Nanobody mutations against a DUF3846 domain-containing protein

The site on this DUF3846 domain-containing protein poses a mixed chemical problem. A helix presents phenylalanine, leucine and isoleucine side chains, while a neighbouring strand offers a methionine among polar and charged groups. A binder has to cover the nonpolar surface without leaving those groups stripped of water and short of partners.

Target sequence: MKGLVFDTENRMQFKDFGEPLLDSLQKEVGGYIEVVHPKYLPEGLCMVVDDEGRLKGSAINNIASVLYGTPEHGQPIVGNAVILREGFVAGERDFVSLTEDDETGLILMLFALGISIKDESEAE

Starting nanobody (VHH): QLQLVESGGGLVQAGGSMRLSCAASGSIIDDVVGWHRQAPGKQRELVAAIYSSGTYYDDSVKGRFTISRDNTKNTVYLQMNSLKVEDTAVYYCARLPLRLRARLYWGQGTQVTVSS

Modelled complex:
């Protein structure tokens, strides 16, 4: 299962998630998963985050927060975030791997949003 | 430190042509490289990008601008034809390495002024 990870240090990484997928996603985000649909994310993609990340006081994820629209709404994304495609498997909604077109589209989206996303680690 | 050195730019009459260059201090073969522009009072916007499997152009420049690269010189070129007054902006070369940490690197910016 191929996804894109944004971490809390303003980095991104394409990553293959092993089976069982739920365990792999929970390990990556650091808790039980929640699915959100960020404002700037291409159609058919979703973002997986820690369901209780704000309660745990997890660090702000700047890249994920910009995708979500936090500067306009004031609610940040915290902890690691995973981008996956949503699809239908046996007539039910489920996660599927990012396609090559999805990867290209995500890269171009991040490149385009880069005019609005500064690397916050440079301020340290 | 990765460096991007931009060259070209200046004053040109509407309908004219200009070529921008962006030289990187390291290999760009696996990167996204391109230009954003920022007109006075406007937000910076993506103009064109080149990557391993293709190119991207904003609709406002499609058919007029051509992005290309020379991997042996680690340099990207933006050929701008049929220039319009609306193309007047500071043009920033940008680089997004894909391998390890995704950091966006910016050039210093180059003024392009299109006069009527």
């Amino acid at each position: 299962m191929k996804g894109l990870v944004f971490d809390t240090e303003n980095r991104m990484q394409f990553k293959d998630f092993g089976e069982p997928l739920l365990d792999s996603l929970q390990k990556e985000v650091g808790g039980y998963i929640e699915v959100v649909h960020p404002k700037y994310l291409p159609e058919g993609l979703c973002m997986v985050v820690d369901d209780e990340g704000r309660l745990k006081g997890s660090a702000i994820n700047n890249i994920a927060s910009v995708l979500y629209g936090t500067p306009e709404h004031g609610q940040p994304i915290v902890g690691n975030a995973v981008i996956l495609r949503e699809g239908f498997v046996a007539g039910e909604r489920d996660f599927v791997s990012l396609t090559e077109d999805d990867e290209t589209g995500l890269i171009l989206m991040l490149f385009a949003l880069g005019i609005s996303i500064k690397d916050e680690s440079e301020a340290e | 430190q990765l460096q991007l050195v931009e060259s070209g730019g200046g004053l040109v009459q509407a309908g004219g042509s200009m070529r921008l260059s962006c030289a990187a201090s390291g290999s760009i073969i696996d990167d996204v490289v391109g230009w954003h522009r920022q007109a006075p009072g406007k937000q910076r916007e993506l103009v064109a990008a080149i990557y391993s499997s293709g190119t991207y152009y904003d609709d406002s420049v499609k058919g007029r601008f051509t992005i290309s690269r020379d991997n042996t010189k680690n340099t990207v070129y933006l050929q701008m034809n049929s220039l319009k007054v609306e193309d007047t902006a500071v043009y920033y070369c940008a680089r997004l390495p894909l391998r390890l940490r995704a950091r966006l690197y910016w050039g210093q910016g180059t003024q392009v002024t299109v006069s009527s």

All structures here are model-generated, and every binding effect is predicted from them rather than measured. Numbering runs sequentially along each chain and follows no antibody scheme. Residues belong to the binder unless marked as the target's.

At the start, Val32, His36, Leu46, Ala49, Ala94, Leu96 and Leu104 surround target Phe111. CDR2 lies against the same helix, and CDR3 reaches target Arg11 and Met12 on the strand. Each candidate is made from the best design so far, the incumbent, and compared with it.

Candidate 1. Entry for Arg101Trp. Predicted outcome: essentially no change in affinity. In CDR3, Arg101 rests against target Arg11. Tryptophan spreads over target Asp7, Arg11, Met12 and Gln13, and Ala102 gains a backbone hydrogen bond with target Met12. The wider contact brings no evident benefit, and the starting design remains the incumbent.

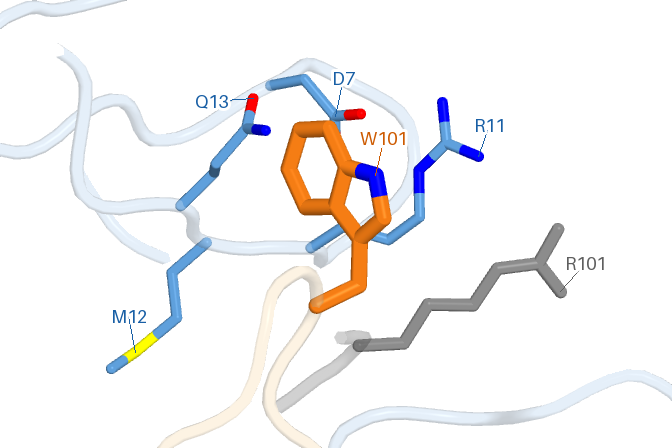
Arg101Trp beside target Asp7, Arg11, Met12 and Gln13, with the old side chain gray, the new one orange and target residues blue. Only one of the repeated predictions is pictured each time, with dashes for its possible hydrogen bonds; the text follows the consensus of the predictions, so the two can differ.

Candidate 2. Introducing Gly34Val decreases the binder's predicted affinity. Gly34 in CDR1 only grazes target Phe111, and the variant cannot be placed reliably on the target. A branched side chain may crowd the space that receives the ring.

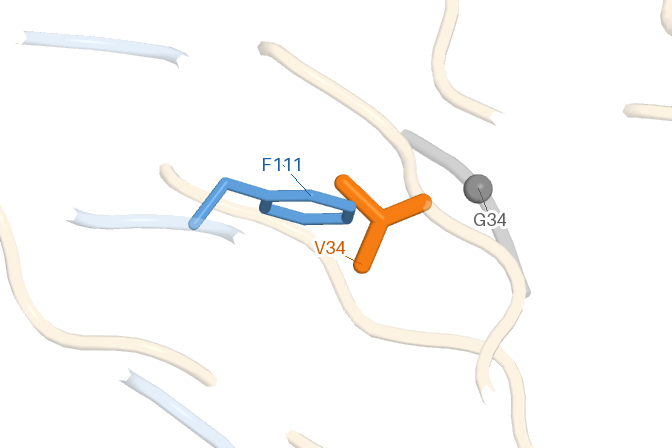
Gly34Val, overlaid on the earlier pose, near target Phe111.

Candidate 3. For Arg95Leu/Leu96Tyr/Arg101Gln, we'd expect weaker binding than the incumbent's. In the unmutated CDR3, Arg95 brushes target Phe111, Leu96 bridges target Met12 and Phe111, and Arg101 meets target Arg11. No dependable pose emerges afterwards. Tyrosine might fit the bridging position poorly, but the three mutations cannot be separated.

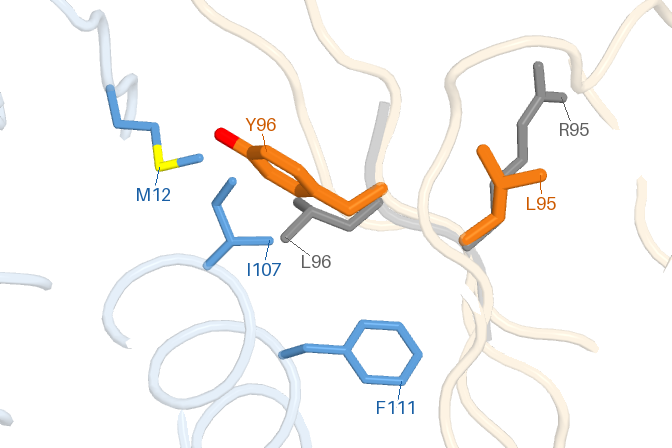
Leu96Tyr and Arg95Leu, overlaid on the earlier pose, with target Met12, Ile107 and Phe111.

Candidate 4. Entry for Ala94Leu/Ala102Trp/Arg103Glu. Predicted outcome: loss of affinity. Ala94 touches target Phe111 and Ala102 touches target Met12, while Arg103 has no lasting partner. The variant enlarges both alanines and reverses a charge in CDR3. Its placement is uncertain, so crowding is only a possible explanation.

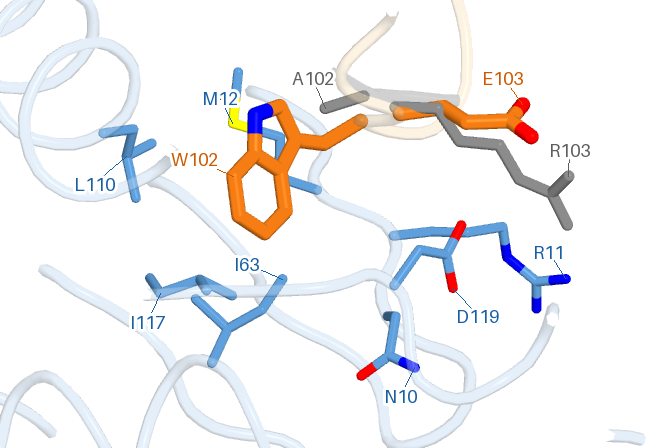
Ala102Trp and Arg103Glu, overlaid on the earlier pose, near target Met12, Ile63, Leu110 and Asp119.

Candidate 5. Introducing Ala102Leu/Leu104Ile increases predicted affinity. Where alanine meets only target Met12, Leu102 also reaches target Ile63 and Leu110, and its backbone hydrogen-bonds to that of target Asn10. Ile104 keeps target Phe111 and Gly114 and adds target Ile115. Arg103 gains a salt bridge to target Glu122, while Val32 leaves target Ile107. Burying more nonpolar surface plausibly drives the gain, and both mutations carry forward.

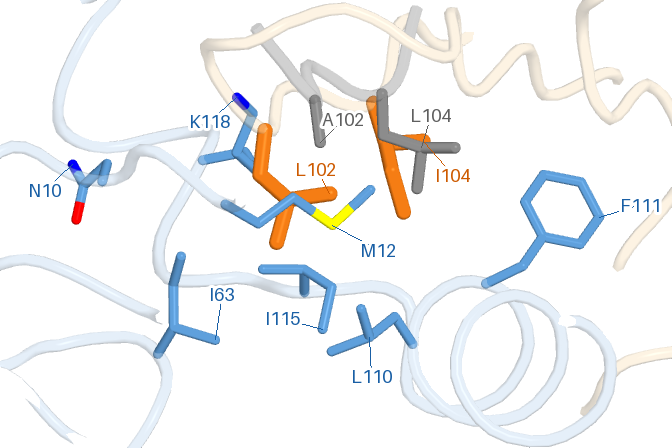
Ala102Leu/Leu104Ile among target Asn10, Met12, Ile63, Leu110, Phe111 and Ile115.

Candidate 6. For Ala94Val, binding is expected to be weaker than the incumbent's. Valine still touches target Phe111, but Ile104 loses that ring, Leu102 loses target Ile63, and the Arg103 salt bridge disappears. The added bulk at the base of CDR3 seems to disturb packing farther along the loop.

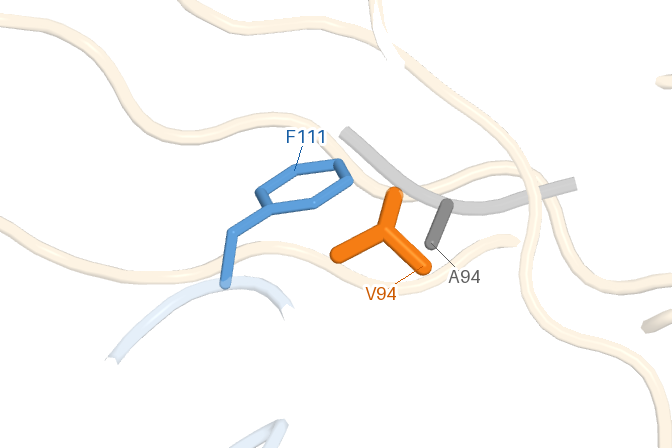
Ala94Val beside target Phe111.

Candidate 7. Entry for Val32Ala/Tyr51Arg. Predicted outcome: a large loss of affinity. In the incumbent, Val32 contacts target Phe111, and Tyr51 of CDR2 lies across target Thr104 and Leu108. The variant has no trustworthy pose. Putting a charge where a ring covers the helix is a plausible cost, though this pair does not isolate it.

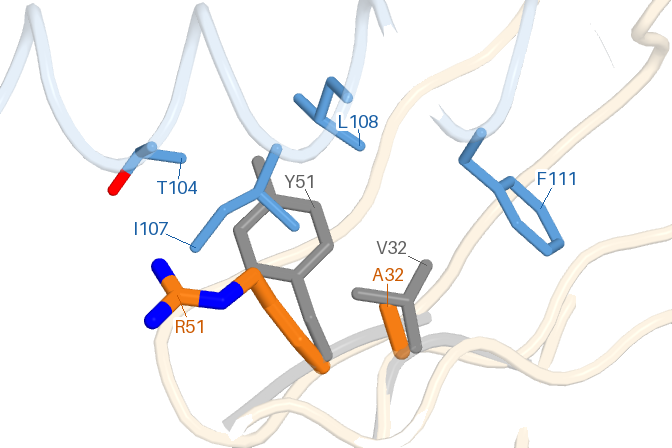
Val32Ala/Tyr51Arg, overlaid on the earlier pose, with target Thr104, Ile107, Leu108 and Phe111.

Candidate 8. Introducing Leu100Asp/Arg101Ser/Leu102Glu sharply decreases predicted affinity. This CDR3 stretch ordinarily hydrogen-bonds to the backbone of target Glu9, Asn10 and Met12, with Leu100 against target Arg11 and Leu102 in a nonpolar pocket. No reliable complex is obtained. Carboxylates are costly to remove from water, which probably makes them poor substitutes for these leucines.

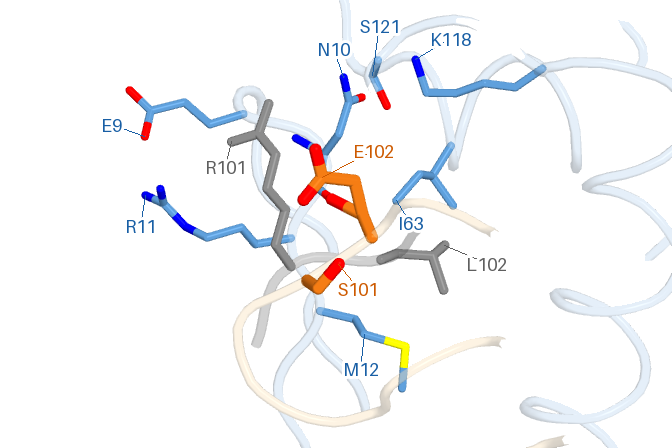
Leu102Glu and Arg101Ser near target Glu9, Asn10, Arg11, Met12 and Ile63.

Candidate 9. For Ala49Leu, we'd expect binding to fall below the incumbent's. This CDR2 position keeps its contact with target Phe111, but the binder shifts. Tyr51 and Ser53 gain hydrogen bonds to target Thr104 and Glu103 respectively, and Val32 regains target Ile107. In exchange, His36 loses its hydrogen bond to the target Phe111 backbone, and Leu46 leaves target Phe111 and Ala112. Leucine appears to lever the framework away from the helix.

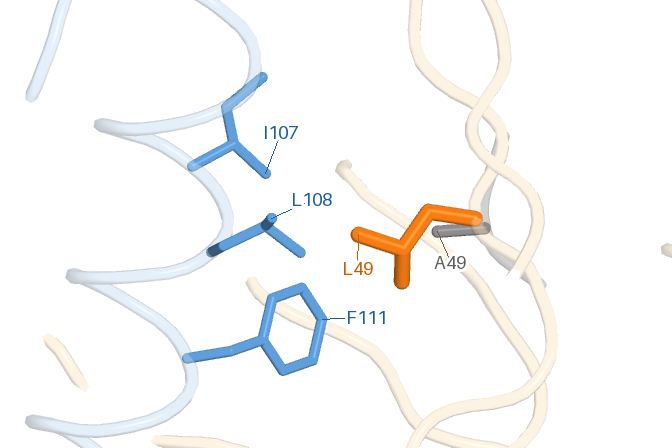
Ala49Leu, with the old binder overlaid on the new pose, near target Ile107, Leu108 and Phe111.

Candidate 10. Entry for Leu102Glu. Predicted outcome: a large loss of affinity. Leucine sits among target Met12, Ile63 and Leu110, whose side chains cannot compensate a buried charge. That is the likely reason, although the variant's pose is unresolved. This mutation alone could account for the result of candidate 8.

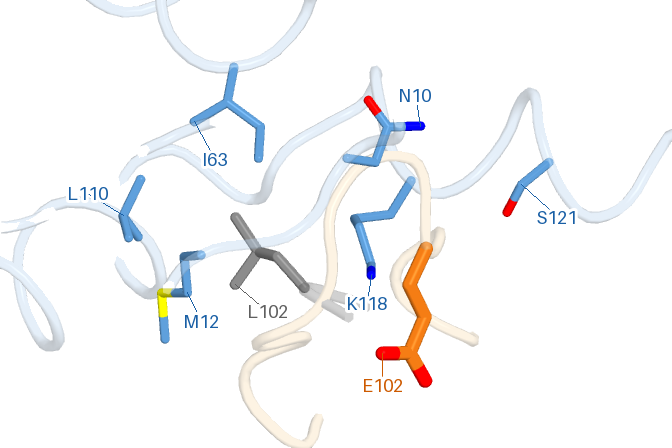
Leu102Glu, overlaid on the earlier pose, with target Asn10, Met12, Ile63 and Leu110.

Candidate 11. Introducing Leu102Arg/Arg103Ser lowers computed affinity. Arg102 lies against target Met12 and Ile117 but gives up target Ile63, Leu110 and the bond to target Asn10. Ser103 trades the salt bridge to target Glu122 for hydrogen bonds to the target Ile117 backbone, and Arg101 no longer sits near the like charge of target Arg11. These gains apparently do not repay the lost contacts.

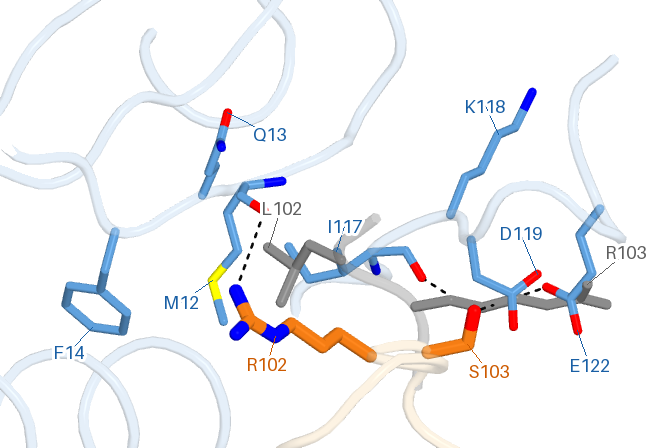
Leu102Arg/Arg103Ser near target Met12, Ile117 and Glu122.

Candidate 12. For Val32Ala/Tyr56Leu/Arg99Gly, we'd expect stronger binding than the incumbent's. Ala32 retains target Phe111, and Leu56 in CDR2 meets target Leu108, where the incumbent's tyrosine has no stable contact. Gly99 drops a glancing touch on target Met12, which Leu98 now engages. Better nonpolar fit may explain the gain, but no single mutation can claim it. All three carry forward, and the tolerance of Ala32 here points suspicion at Tyr51Arg in candidate 7.

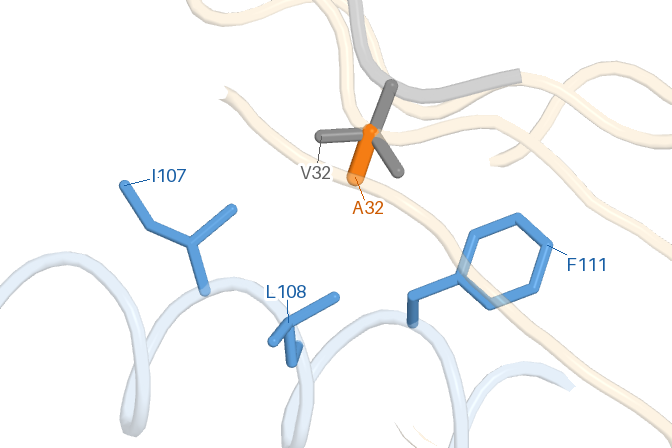
Val32Ala beside target Ile107, Leu108 and Phe111.

Candidate 13. Entry for Leu100Asn/Leu102Arg. Predicted outcome: a large loss of affinity. Leu100 only skims the target strand in this incumbent, and asparagine makes no lasting contact. Arg102 keeps target Met12 but exchanges target Phe6, Ile63 and the Asn10 backbone bond for target Phe14 and Ile107. The binder moves, and Leu98 leaves target Met12. Charge again seems ill suited to position 102, though Asn100 may share the blame.

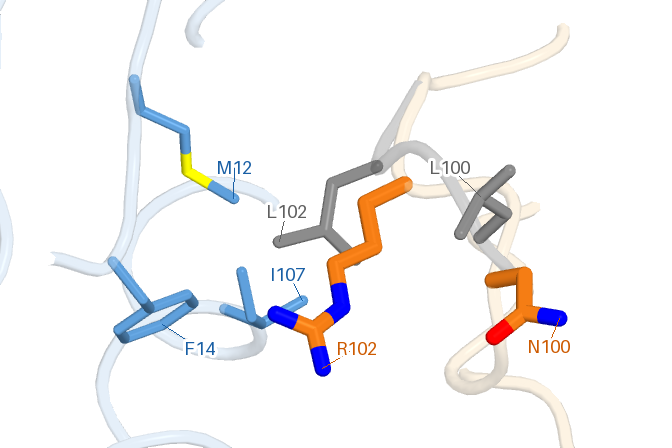
Leu100Asn/Leu102Arg, with the old binder overlaid on the new pose, near target Met12, Phe14 and Ile107.

Candidate 14. Introducing Tyr105Asn leaves predicted affinity about unchanged. Neither side chain at this CDR3 position holds on to the target. The salt bridges from Arg101 to target Asp119 and from Arg103 to target Glu122 both vanish, suggesting that they contribute little. The incumbent keeps Tyr105.

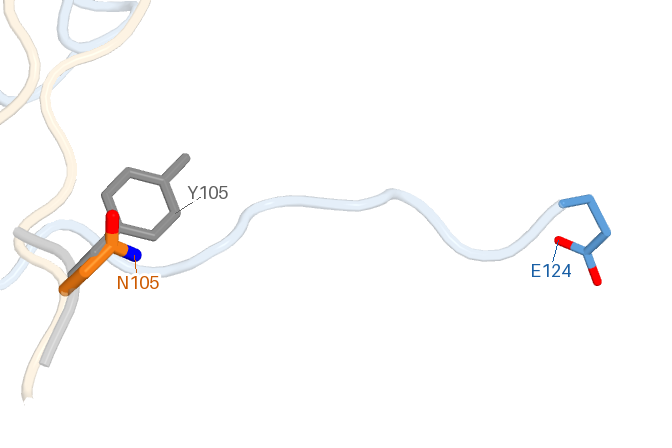
Tyr105Asn with target Glu124.

Candidate 15. For Tyr51Gln/Arg101His/Tyr105Lys, expected binding is weaker than the incumbent's. Gln51 keeps target Ile107 and Leu108 but loses target Thr104. His101 replaces contacts with target Asn10, Asp119 and Ser121 by a hydrogen bond to the target Glu9 backbone. Lys105 stays unengaged, and Arg103 loses its salt bridge. Since positions 101 and 105 tolerate other mutations, reduced helix coverage at 51 is the leading suspect, though unproven.

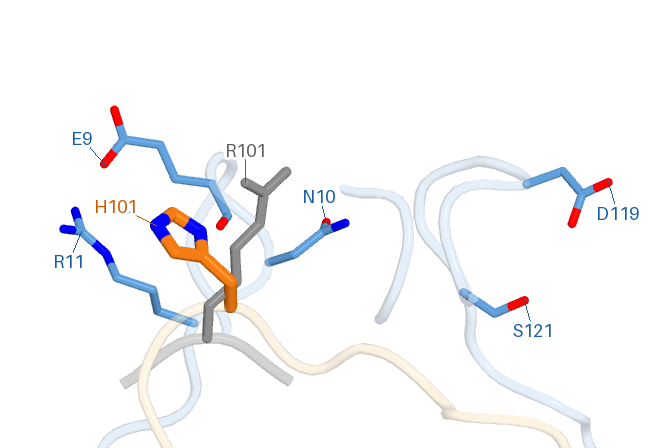
Arg101His near target Glu9, Asn10, Arg11, Asp119 and Ser121.

Candidate 16. Entry for Leu102Tyr. Predicted outcome: gain of affinity. Tyrosine preserves the contacts with target Asn10, Met12 and Ile63, leaves target Phe6, and adds target Leu110, Ile115 and Ile117. It also hydrogen-bonds to the backbone of target Leu110 and Ile115, so the pocket seems to suit a ring tipped with a hydroxyl. Leu96 replaces Leu98 against target Met12, Leu100 pairs with that residue's backbone, and Arg101 loses its salt bridge. Tyr102 carries forward.

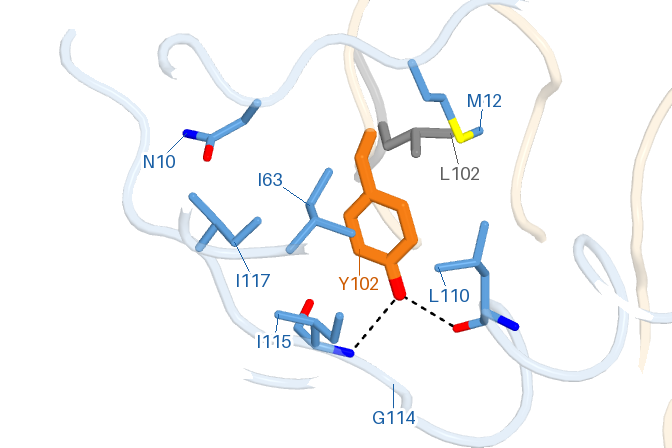
Leu102Tyr among target Asn10, Met12, Ile63, Leu110, Ile115 and Ile117.

Candidate 17. Introducing Ala32Phe/Gly54His/Leu100Ala greatly decreases modelled affinity. Phe32 extends beyond target Phe111 to target Ile107 and Leu108, but the binder shifts, Tyr51 loses those same two residues, and Leu46 leaves target Phe111. His54 finds no partner where glycine brushed the helix, and Ala100 loses both target Arg11 and the bond to target Met12. Crowding at 32 and lost support at 100 could each contribute.

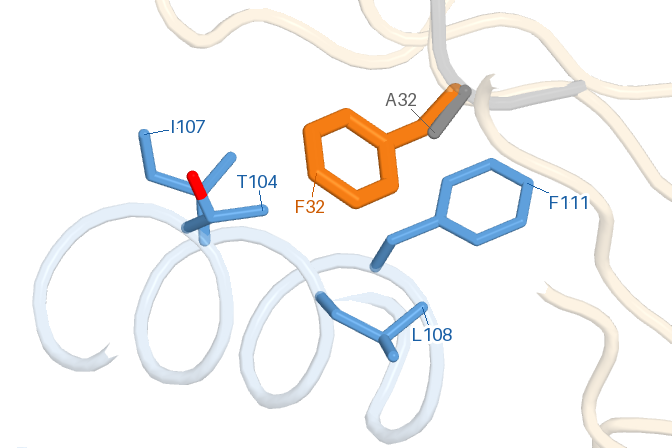
Ala32Phe, with the old binder overlaid on the new pose, beside target Ile107, Leu108 and Phe111.

Candidate 18. For Leu100Gly, we'd expect far weaker binding than the incumbent's. The contact with target Arg11 and the backbone bond to target Met12 both go. In the shifted pose, Leu96 and Tyr102 reach target Ile107 and Arg101 regains target Asp119, but Tyr51 leaves target Thr104 and Ile107, and Leu96 leaves target Met12. Glycine has the backbone atoms for the lost bond, so leucine's side chain probably helps hold the loop in register.

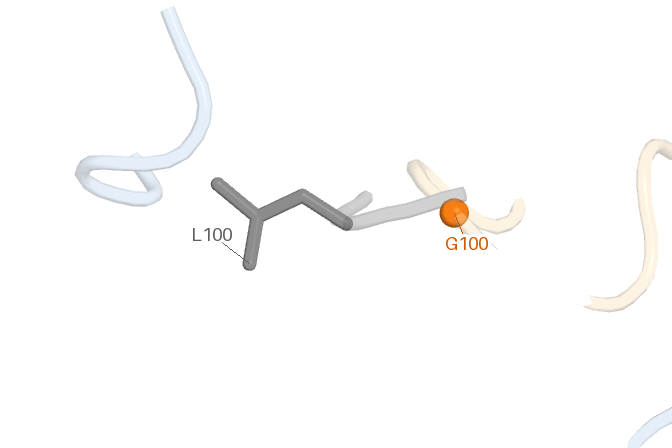
Leu100Gly, with the old binder overlaid on the new pose.

The best design is candidate 16, which carries Val32Ala/Tyr56Leu/Arg99Gly/Ala102Tyr/Leu104Ile and is predicted to bind far more strongly than the start, through a confidently modelled interface.

Final sequence: QLQLVESGGGLVQAGGSMRLSCAASGSIIDDAVGWHRQAPGKQRELVAAIYSSGTLYDDSVKGRFTISRDNTKNTVYLQMNSLKVEDTAVYYCARLPLGLRYRIYWGQGTQVTVSS

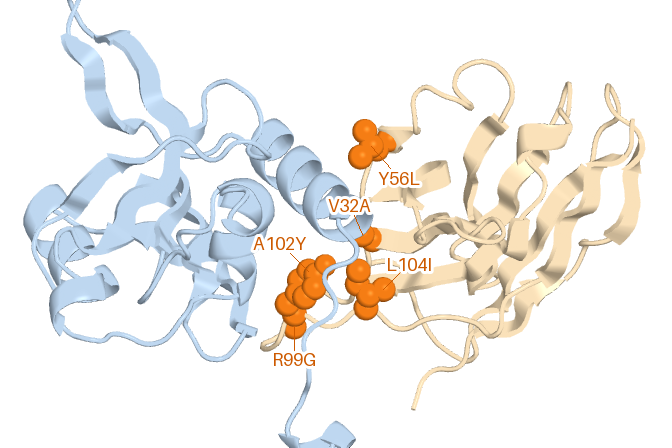
The final complex, with the target pale blue, the binder pale orange and side chains that differ from the start as orange spheres.

Against this target, the predictions favor a close-fitting, largely nonpolar cradle for target Phe111. Small residues at 32, 34, 49 and 94 appear to leave room for the ring, while Leu46, Leu96 and Ile104 enclose it and His36 bonds to the target backbone. Tyr51 and Leu56 cover the adjoining helix surface. Along the target strand, the predictions favor leucine at 100 and tyrosine at 102, which combine side-chain packing with backbone pairing, the tyrosine also reaching polar backbone groups in its pocket.

They disfavor added bulk at the small cradle positions, either charge at 102, a small or polar residue at 100 and, less certainly, loss of the ring at 51. Peripheral salt bridges and broader contact at 101 seem to offer little, and are not worth disturbing the nonpolar core to obtain.